The target was the DUF3139 domain-containing protein from Planococcus.

Target sequence: MKKRLLWAAMILIIGIGIYNLNDRASFKKVHTLPYDVQKNVDADLRLQQIYRKDYSYIVFHSPGMVEHGMQVEGSTVKMLLNVSEEKAEHEIQQYSYKLKTSEEHDTIAVFLDGQLIPFDNVVVGN

Starting minibinder sequence: SETYILILKGEGEIVTITFLDVPKKKWTLRFEGKADVEIEQDGDDLILRIIIPKGHTLEIEVKKR

A model of the two together, with the target as the first chain:
Amino acid sequence: MKKRLLWAAMILIIGIGIYNLNDRASFKKVHTLPYDVQKNVDADLRLQQIYRKDYSYIVFHSPGMVEHGMQVEGSTVKMLLNVSEEKAEHEIQQYSYKLKTSEEHDTIAVFLDGQLIPFDNVVVGN
Amino acid sequence: SETYILILKGEGEIVTITFLDVPKKKWTLRFEGKADVEIEQDGDDLILRIIIPKGHTLEIEVKKR
């Protein structure tokens, strides 16, 4: 049986695990992860969240170019990822983001091309 | 002194949570809510494989002894 990556429409919302003293949320692309974050990245996984004390890192692997955005609705931080083109010849690349939330944010949701997708793995700790 | 608190909203699918450097002998785990939880210790890392029914919430507390 050949490999087919069928993403069932799984909805997984991970609530508050991040506390910070700032009252602003931010979602910024980073080019290089700290070593202690990068060592927990699994290139075979599409979407990971790796928690740090003040913020978390979101790691997404894509064969296409990725545009990102953020939308805050109530206590939910929506991370918006749009893949502009996916080609079989393109090498899957790592796209990394630094997410900072405030105490009022209890839910993180990732939308890929408008569809809610689950985290494959969540890593917590140092 | 160290405590991790996670609140998960379930959609009936499995999620894997990895707590780094959380040896089970030195930490306590508390679960509150409706879920199926499989616990695995991989060296010093704690791995939870969790299924929470759609519309239900699970609170996980991981606290150092």

All structures here were modeled, and every effect on binding is an estimate that has not been tested by experiment.

## Round 1: Leu20

Changing leucine 20 to proline, in the binder's second strand, gave a variant that underperformed the starting design in silico. Leu20 had rested against the target's Val123 and shared a backbone hydrogen bond with its Val124, whereas the variant could not be placed reliably on the target. Proline lacks an amide hydrogen and restricts the backbone, so it probably disrupted the pairing between strands. The starting design remained the incumbent.

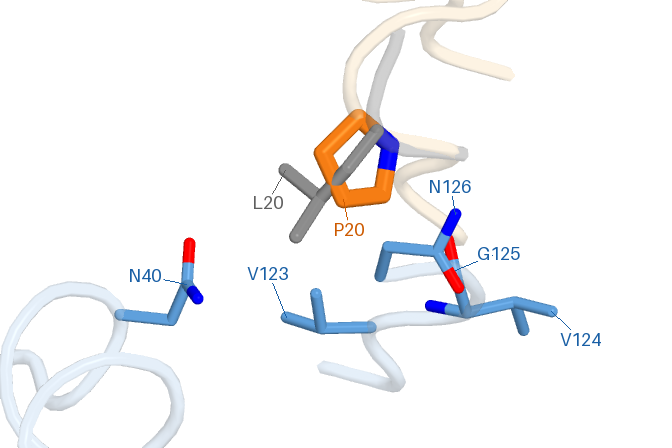
Leucine 20 to proline is shown with the variant laid onto the earlier pose, the old side chain in gray, the new one in orange, and target residues Asn40 and Val123 through Asn126 in blue. Here and below, any dashes link polar atoms that lie close in one sampled model; the text goes by what most predictions agree on, which may be fewer bonds.

## Round 2: Glu13

A binder loop substitution, glutamate 13 to lysine, came out level with the incumbent in the prediction. Glu13 had made no lasting contact, and the lysine only grazed the target's Pro118. The binder moved and its Thr16 gained a backbone hydrogen bond with the target's Asp120, but this brought no clear advantage, and Glu13 stayed.

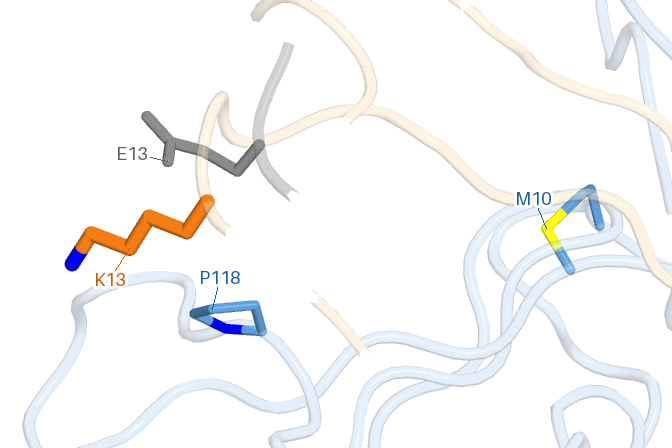
Glutamate 13 to lysine is shown with target residues Met10 and Pro118.

## Round 3: Pro23

Proline 23 to asparagine, in a loop beyond the binder's second strand, outperformed the incumbent in silico. Neither residue engaged the target steadily, so direct contacts do not explain the gain. The binder did settle differently, perhaps because the loop was less constrained. Asn23 was carried forward.

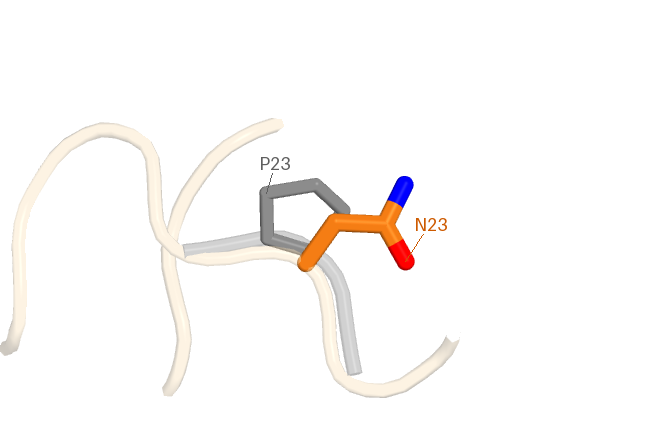
Proline 23 to asparagine is shown with the old binder laid onto the new pose and no target residue near enough to draw.

## Round 4: Ser1

At the binder's amino terminus, serine 1 to leucine made no appreciable difference in the prediction. The position lacked a steady partner before and after, leaving the hydrophobic side chain little to bury against. The binder's Leu20 picked up contact with the target's Gly125 as the complex readjusted, but the substitution was not kept.

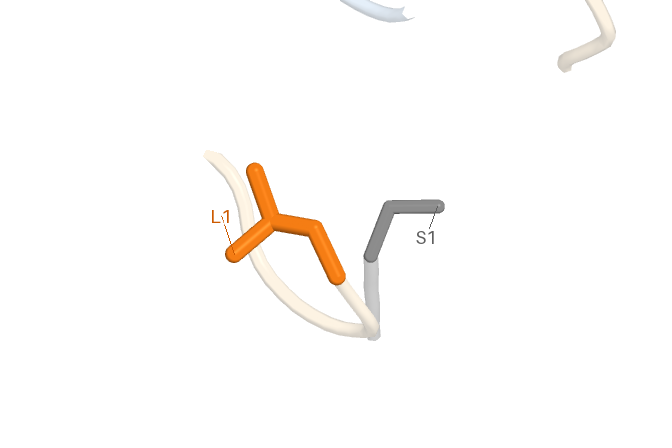
Serine 1 to leucine is shown with the old binder laid onto the new pose and no target residue within drawing range.

## Round 5: Leu8

Leucine 8 to isoleucine, in the binder's first strand, roughly matched the incumbent in silico. Leu8 had brushed the target's Ile13, while isoleucine held no consistent contact. The binder also moved, separating its Leu20 from the target's Asn40. Neither contact appeared to matter much, and the incumbent stood.

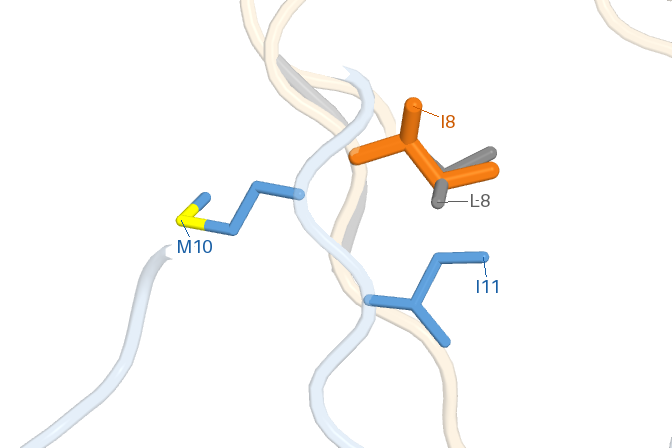
Leucine 8 to isoleucine is shown near target residues Met10 and Ile11, with the old binder laid onto the new pose.

## Round 6: Glu11

The loop substitution glutamate 11 to phenylalanine came out ahead in the prediction. The binder's Glu11 had found no stable partner, but the new ring lay against Leu116 and Pro118 in a target loop. Both offer nonpolar surfaces, which probably suited an aromatic ring better than a charged group that prefers water. As the binder repositioned, its Leu20 traded contact with the target's Asn40 for Gly125. Phe11 joined Asn23 in the incumbent.

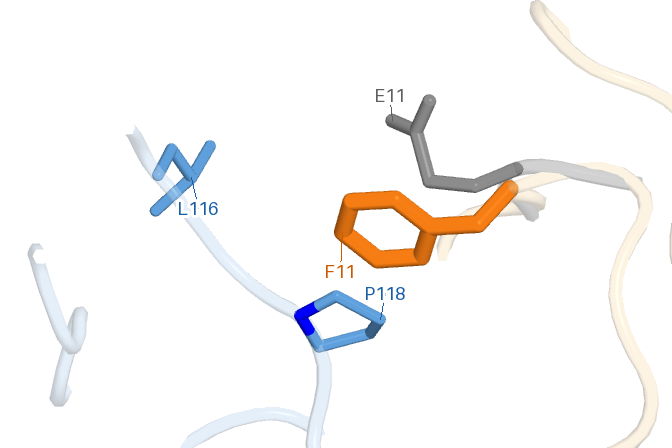
Glutamate 11 to phenylalanine is shown beside target residues Leu116 and Pro118, with the old binder laid onto the new pose.

## Round 7: Ile17

With isoleucine 17 changed to asparagine in its second strand, the binder fell far behind in the prediction. Ile17 had nestled against the target's Val122, and without it no dependable arrangement of the complex emerged. A polar amide is costly to bury against valine, whose side chain offers no hydrogen bonds in return, and this likely explains the loss. Ile17 was retained.

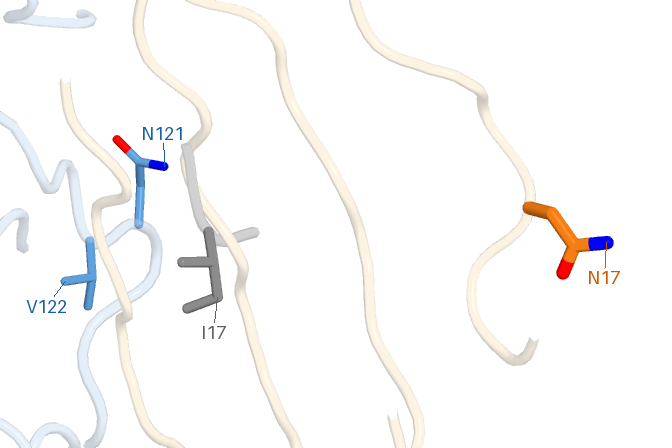
Isoleucine 17 to asparagine is shown with target residues Asn121 and Val122, the variant laid onto the earlier pose.

## Round 8: Leu20

Leucine 20 to serine underperformed the incumbent by a wide margin in silico. The binder's Ser20 kept the backbone hydrogen bond with the target's Val124, but leucine's contacts with target residues Val123 and Gly125 disappeared and the binder moved. Backbone pairing alone therefore seemed insufficient at this strand position, which apparently also needed a sizeable nonpolar side chain. The substitution was dropped.

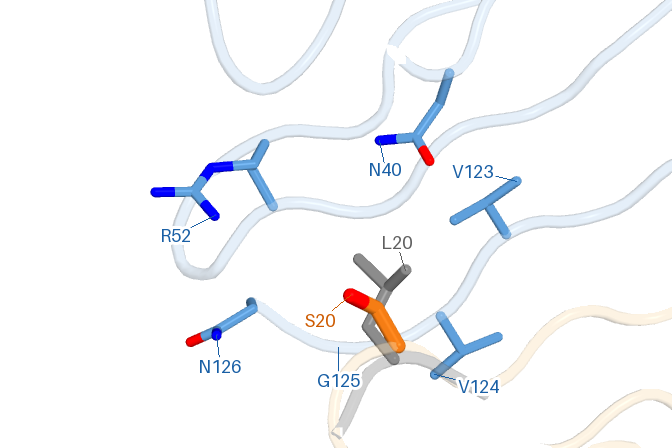
Leucine 20 to serine is shown among target residues Asn40, Arg52 and Val123 through Asn126.

## Round 9: Ile17

The variant carrying isoleucine 17 to threonine came out far behind in the prediction. Where the binder's Ile17 had met the target's Val122, threonine left the complex without a trustworthy placement. Threonine shares isoleucine's branching and suits strands well, but it is smaller and carries a hydroxyl. Taken with the asparagine result, this suggested that the position depended on hydrophobic bulk, and the incumbent kept isoleucine.

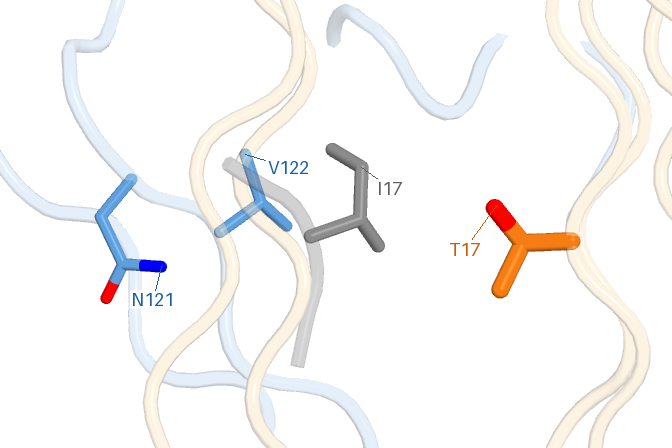
Isoleucine 17 to threonine is shown with target residues Asn121 and Val122, the variant laid onto the earlier pose.

## Round 10: Leu20

Leucine 20 to proline, now in a binder carrying Phe11 and Asn23, underperformed heavily in silico. In an altered arrangement, Pro20 still touched the target's Val123, but it lost the contact with Gly125 and the backbone hydrogen bond with Val124. Serine had preserved the bond and proline some of the packing, so the position seemed to require both. Leu20 stayed.

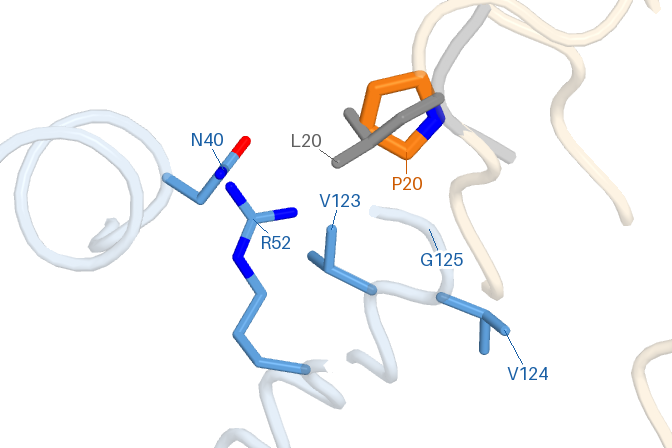
Leucine 20 to proline is shown among target residues Asn40, Arg52, Val123, Val124 and Gly125.

## Round 11: Ile14

In the loop leading into the binder's second strand, isoleucine 14 to proline outperformed the incumbent in silico. Neither side chain had a persistent target contact to account for this, although the binder's placement changed. The rigidity of proline may have helped here by holding the loop in a shape that presented the strand well. Pro14 became part of the incumbent.

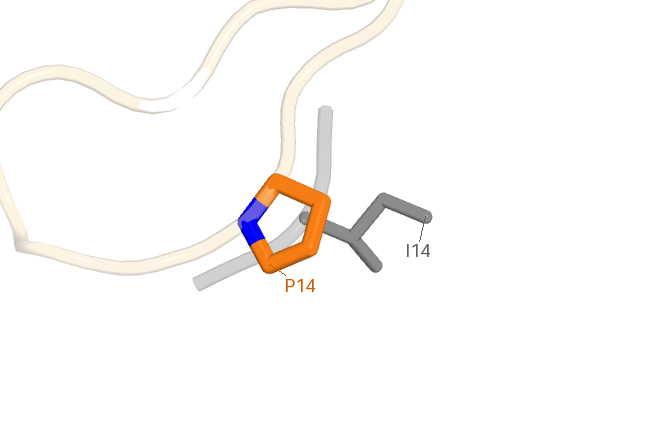
Isoleucine 14 to proline is shown with no target residue close enough to appear.

## Round 12: Lys54

Lysine 54 to histidine, in a loop late in the binder's sequence, came out behind in the prediction. Lys54 had no regular partner, and histidine made only glancing contact with the target's Lys3. Meanwhile, the binder's Phe11 lost its contacts with target residues Ile117 and Pro118. That indirect loss may have been the cost, and the variant was set aside.

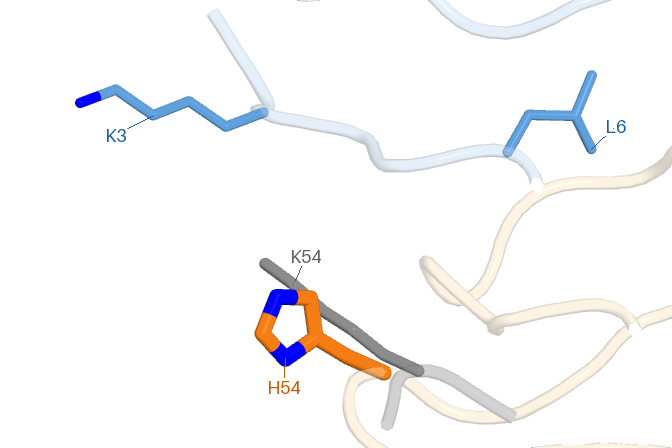
Lysine 54 to histidine is shown with target residues Lys3 and Leu6.

## Round 13: Lys9

Changing lysine 9 to tryptophan in the first strand put the binder far behind in the prediction. Unlike lysine, which had not engaged the target steadily, tryptophan leaned on the target's Leu116. However, the binder moved and its Thr18 lost a hydrogen bond to the target's Asn121. The bulky ring may have gained its contact by pulling the second strand out of alignment. Lys9 was retained.

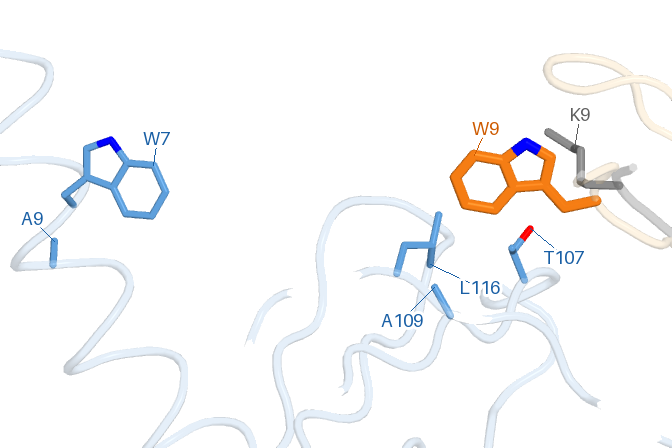
Lysine 9 to tryptophan is shown with target residues Trp7, Ala9, Thr107, Ala109 and Leu116.

## Round 14: Phe11

Phenylalanine 11 to proline underperformed in silico. From its loop, the binder's Phe11 had spanned the target's Leu116, Ile117 and Pro118, whereas proline reached only Pro118 in the readjusted complex. As the comparison with glutamate had suggested, this patch seemed to reward a broad nonpolar surface, and proline was probably too small to cover it. The incumbent kept Phe11.

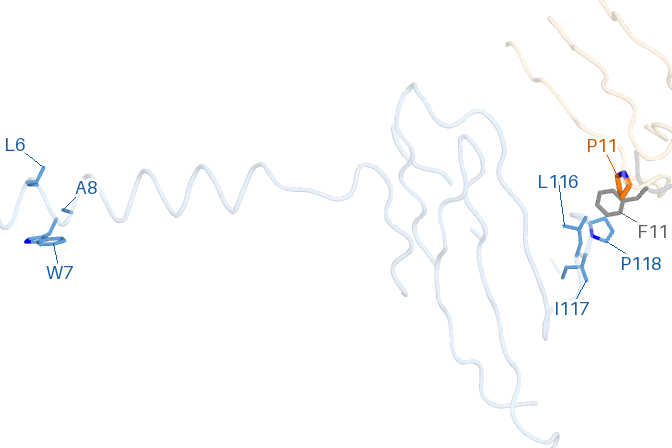
Phenylalanine 11 to proline is shown with target residues including Leu116, Ile117 and Pro118.

## Round 15: Lys54

The prediction was essentially unchanged by lysine 54 to arginine. Although the binder's position altered, neither loop residue held on to the target. Arginine preserves a long, positively charged side chain, which may be why it was tolerated where histidine was not. Lys54 remained.

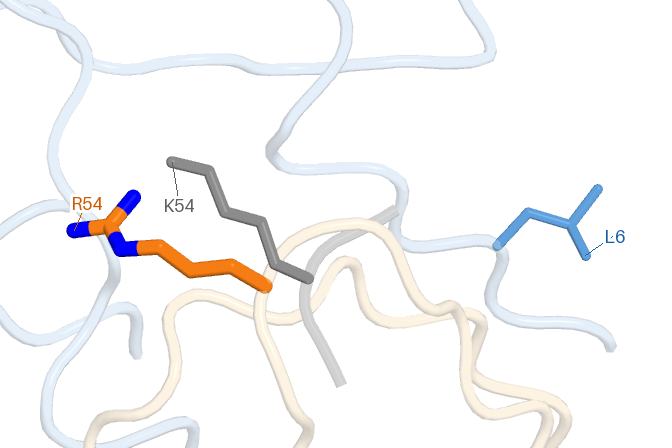
Lysine 54 to arginine is shown with target residue Leu6.

## Round 16: Tyr4

Tyrosine 4 to phenylalanine, in the binder's first strand, came out behind the incumbent in the prediction. Both rings sat against the target's Val124, so that contact does not explain the difference. Removing the hydroxyl changed how the binder sat, hinting that this polar tip helped to orient the ring or suited its surroundings. Tyr4 was kept.

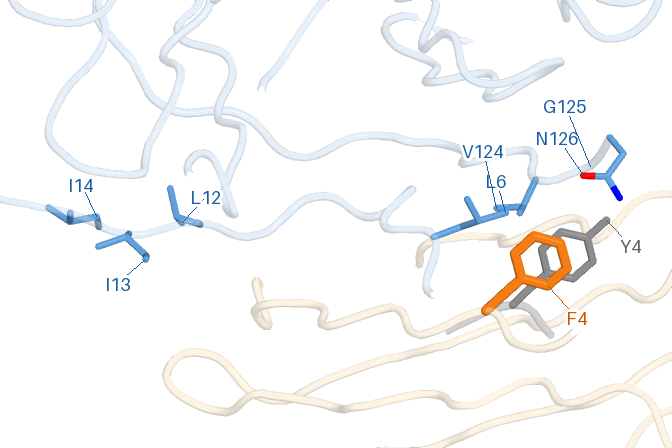
Tyrosine 4 to phenylalanine is shown with target residues including Leu12, Val124, Gly125 and Asn126.

## Round 17: Gly10

Also in the binder's first strand, glycine 10 to tyrosine underperformed in silico. Neither residue made sustained contact with the target, leaving the cause uncertain, though the binder did move. Glycine allows backbone angles that other residues resist, and that freedom may have helped to position neighboring Phe11. The substitution was not adopted.

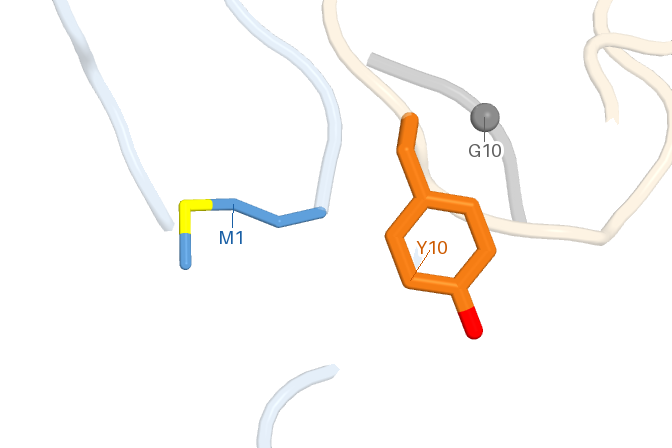
Glycine 10 to tyrosine is shown with target residue Met1.

## The resulting design

The best design combined glutamate 11 to phenylalanine, isoleucine 14 to proline and proline 23 to asparagine. It far outperformed the starting design in silico, and its interface was predicted with confidence.

Final sequence: SETYILILKGFGEPVTITFLDVNKKKWTLRFEGKADVEIEQDGDDLILRIIIPKGHTLEIEVKKR

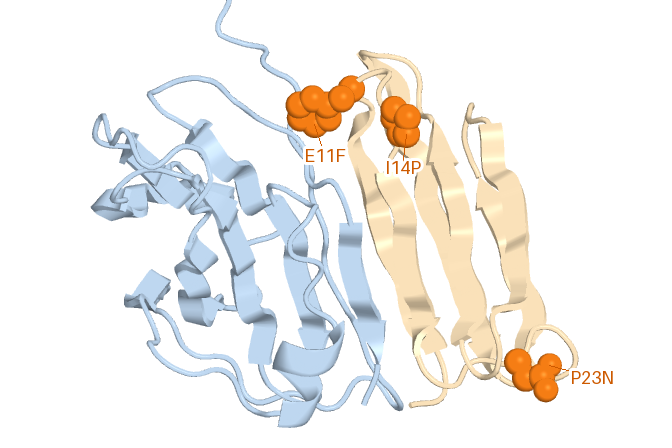
The whole final complex is shown with the target in pale blue, the binder in pale orange and the side chains that differ from the start as orange spheres.

The predictions favored a binder whose second strand paired with the target's carboxy-terminal strand. In the final model, backbone hydrogen bonds joined binder Thr16 to target Asp120, Asn121 and Val122, binder Thr18 to target Val122 and Val124, and binder Leu20 to target Val124. Thr18 also hydrogen bonded to the target's Asn121 and lay against its Val123.

Around that pairing, the predictions favored substantial nonpolar side chains. These were isoleucine at binder position 17 against target Val122, leucine at 20 against target Arg52, Val123 and Gly125, and an aromatic ring at 11 over target Leu116, Ile117 and Pro118. The binder's Tyr4 and Phe19 both covered the target's Val124, with tyrosine preferred to phenylalanine at position 4. Pro14 and Asn23 were favored in the binder's loops, possibly for their effect on backbone shape.

The predictions argued against small polar residues at binder positions 17 and 20, proline at 11 or 20, histidine at 54, and bulky aromatics at 9 or 10. Overall, they favored added hydrophobic contact where it left the second strand's hydrogen bonds and packing intact.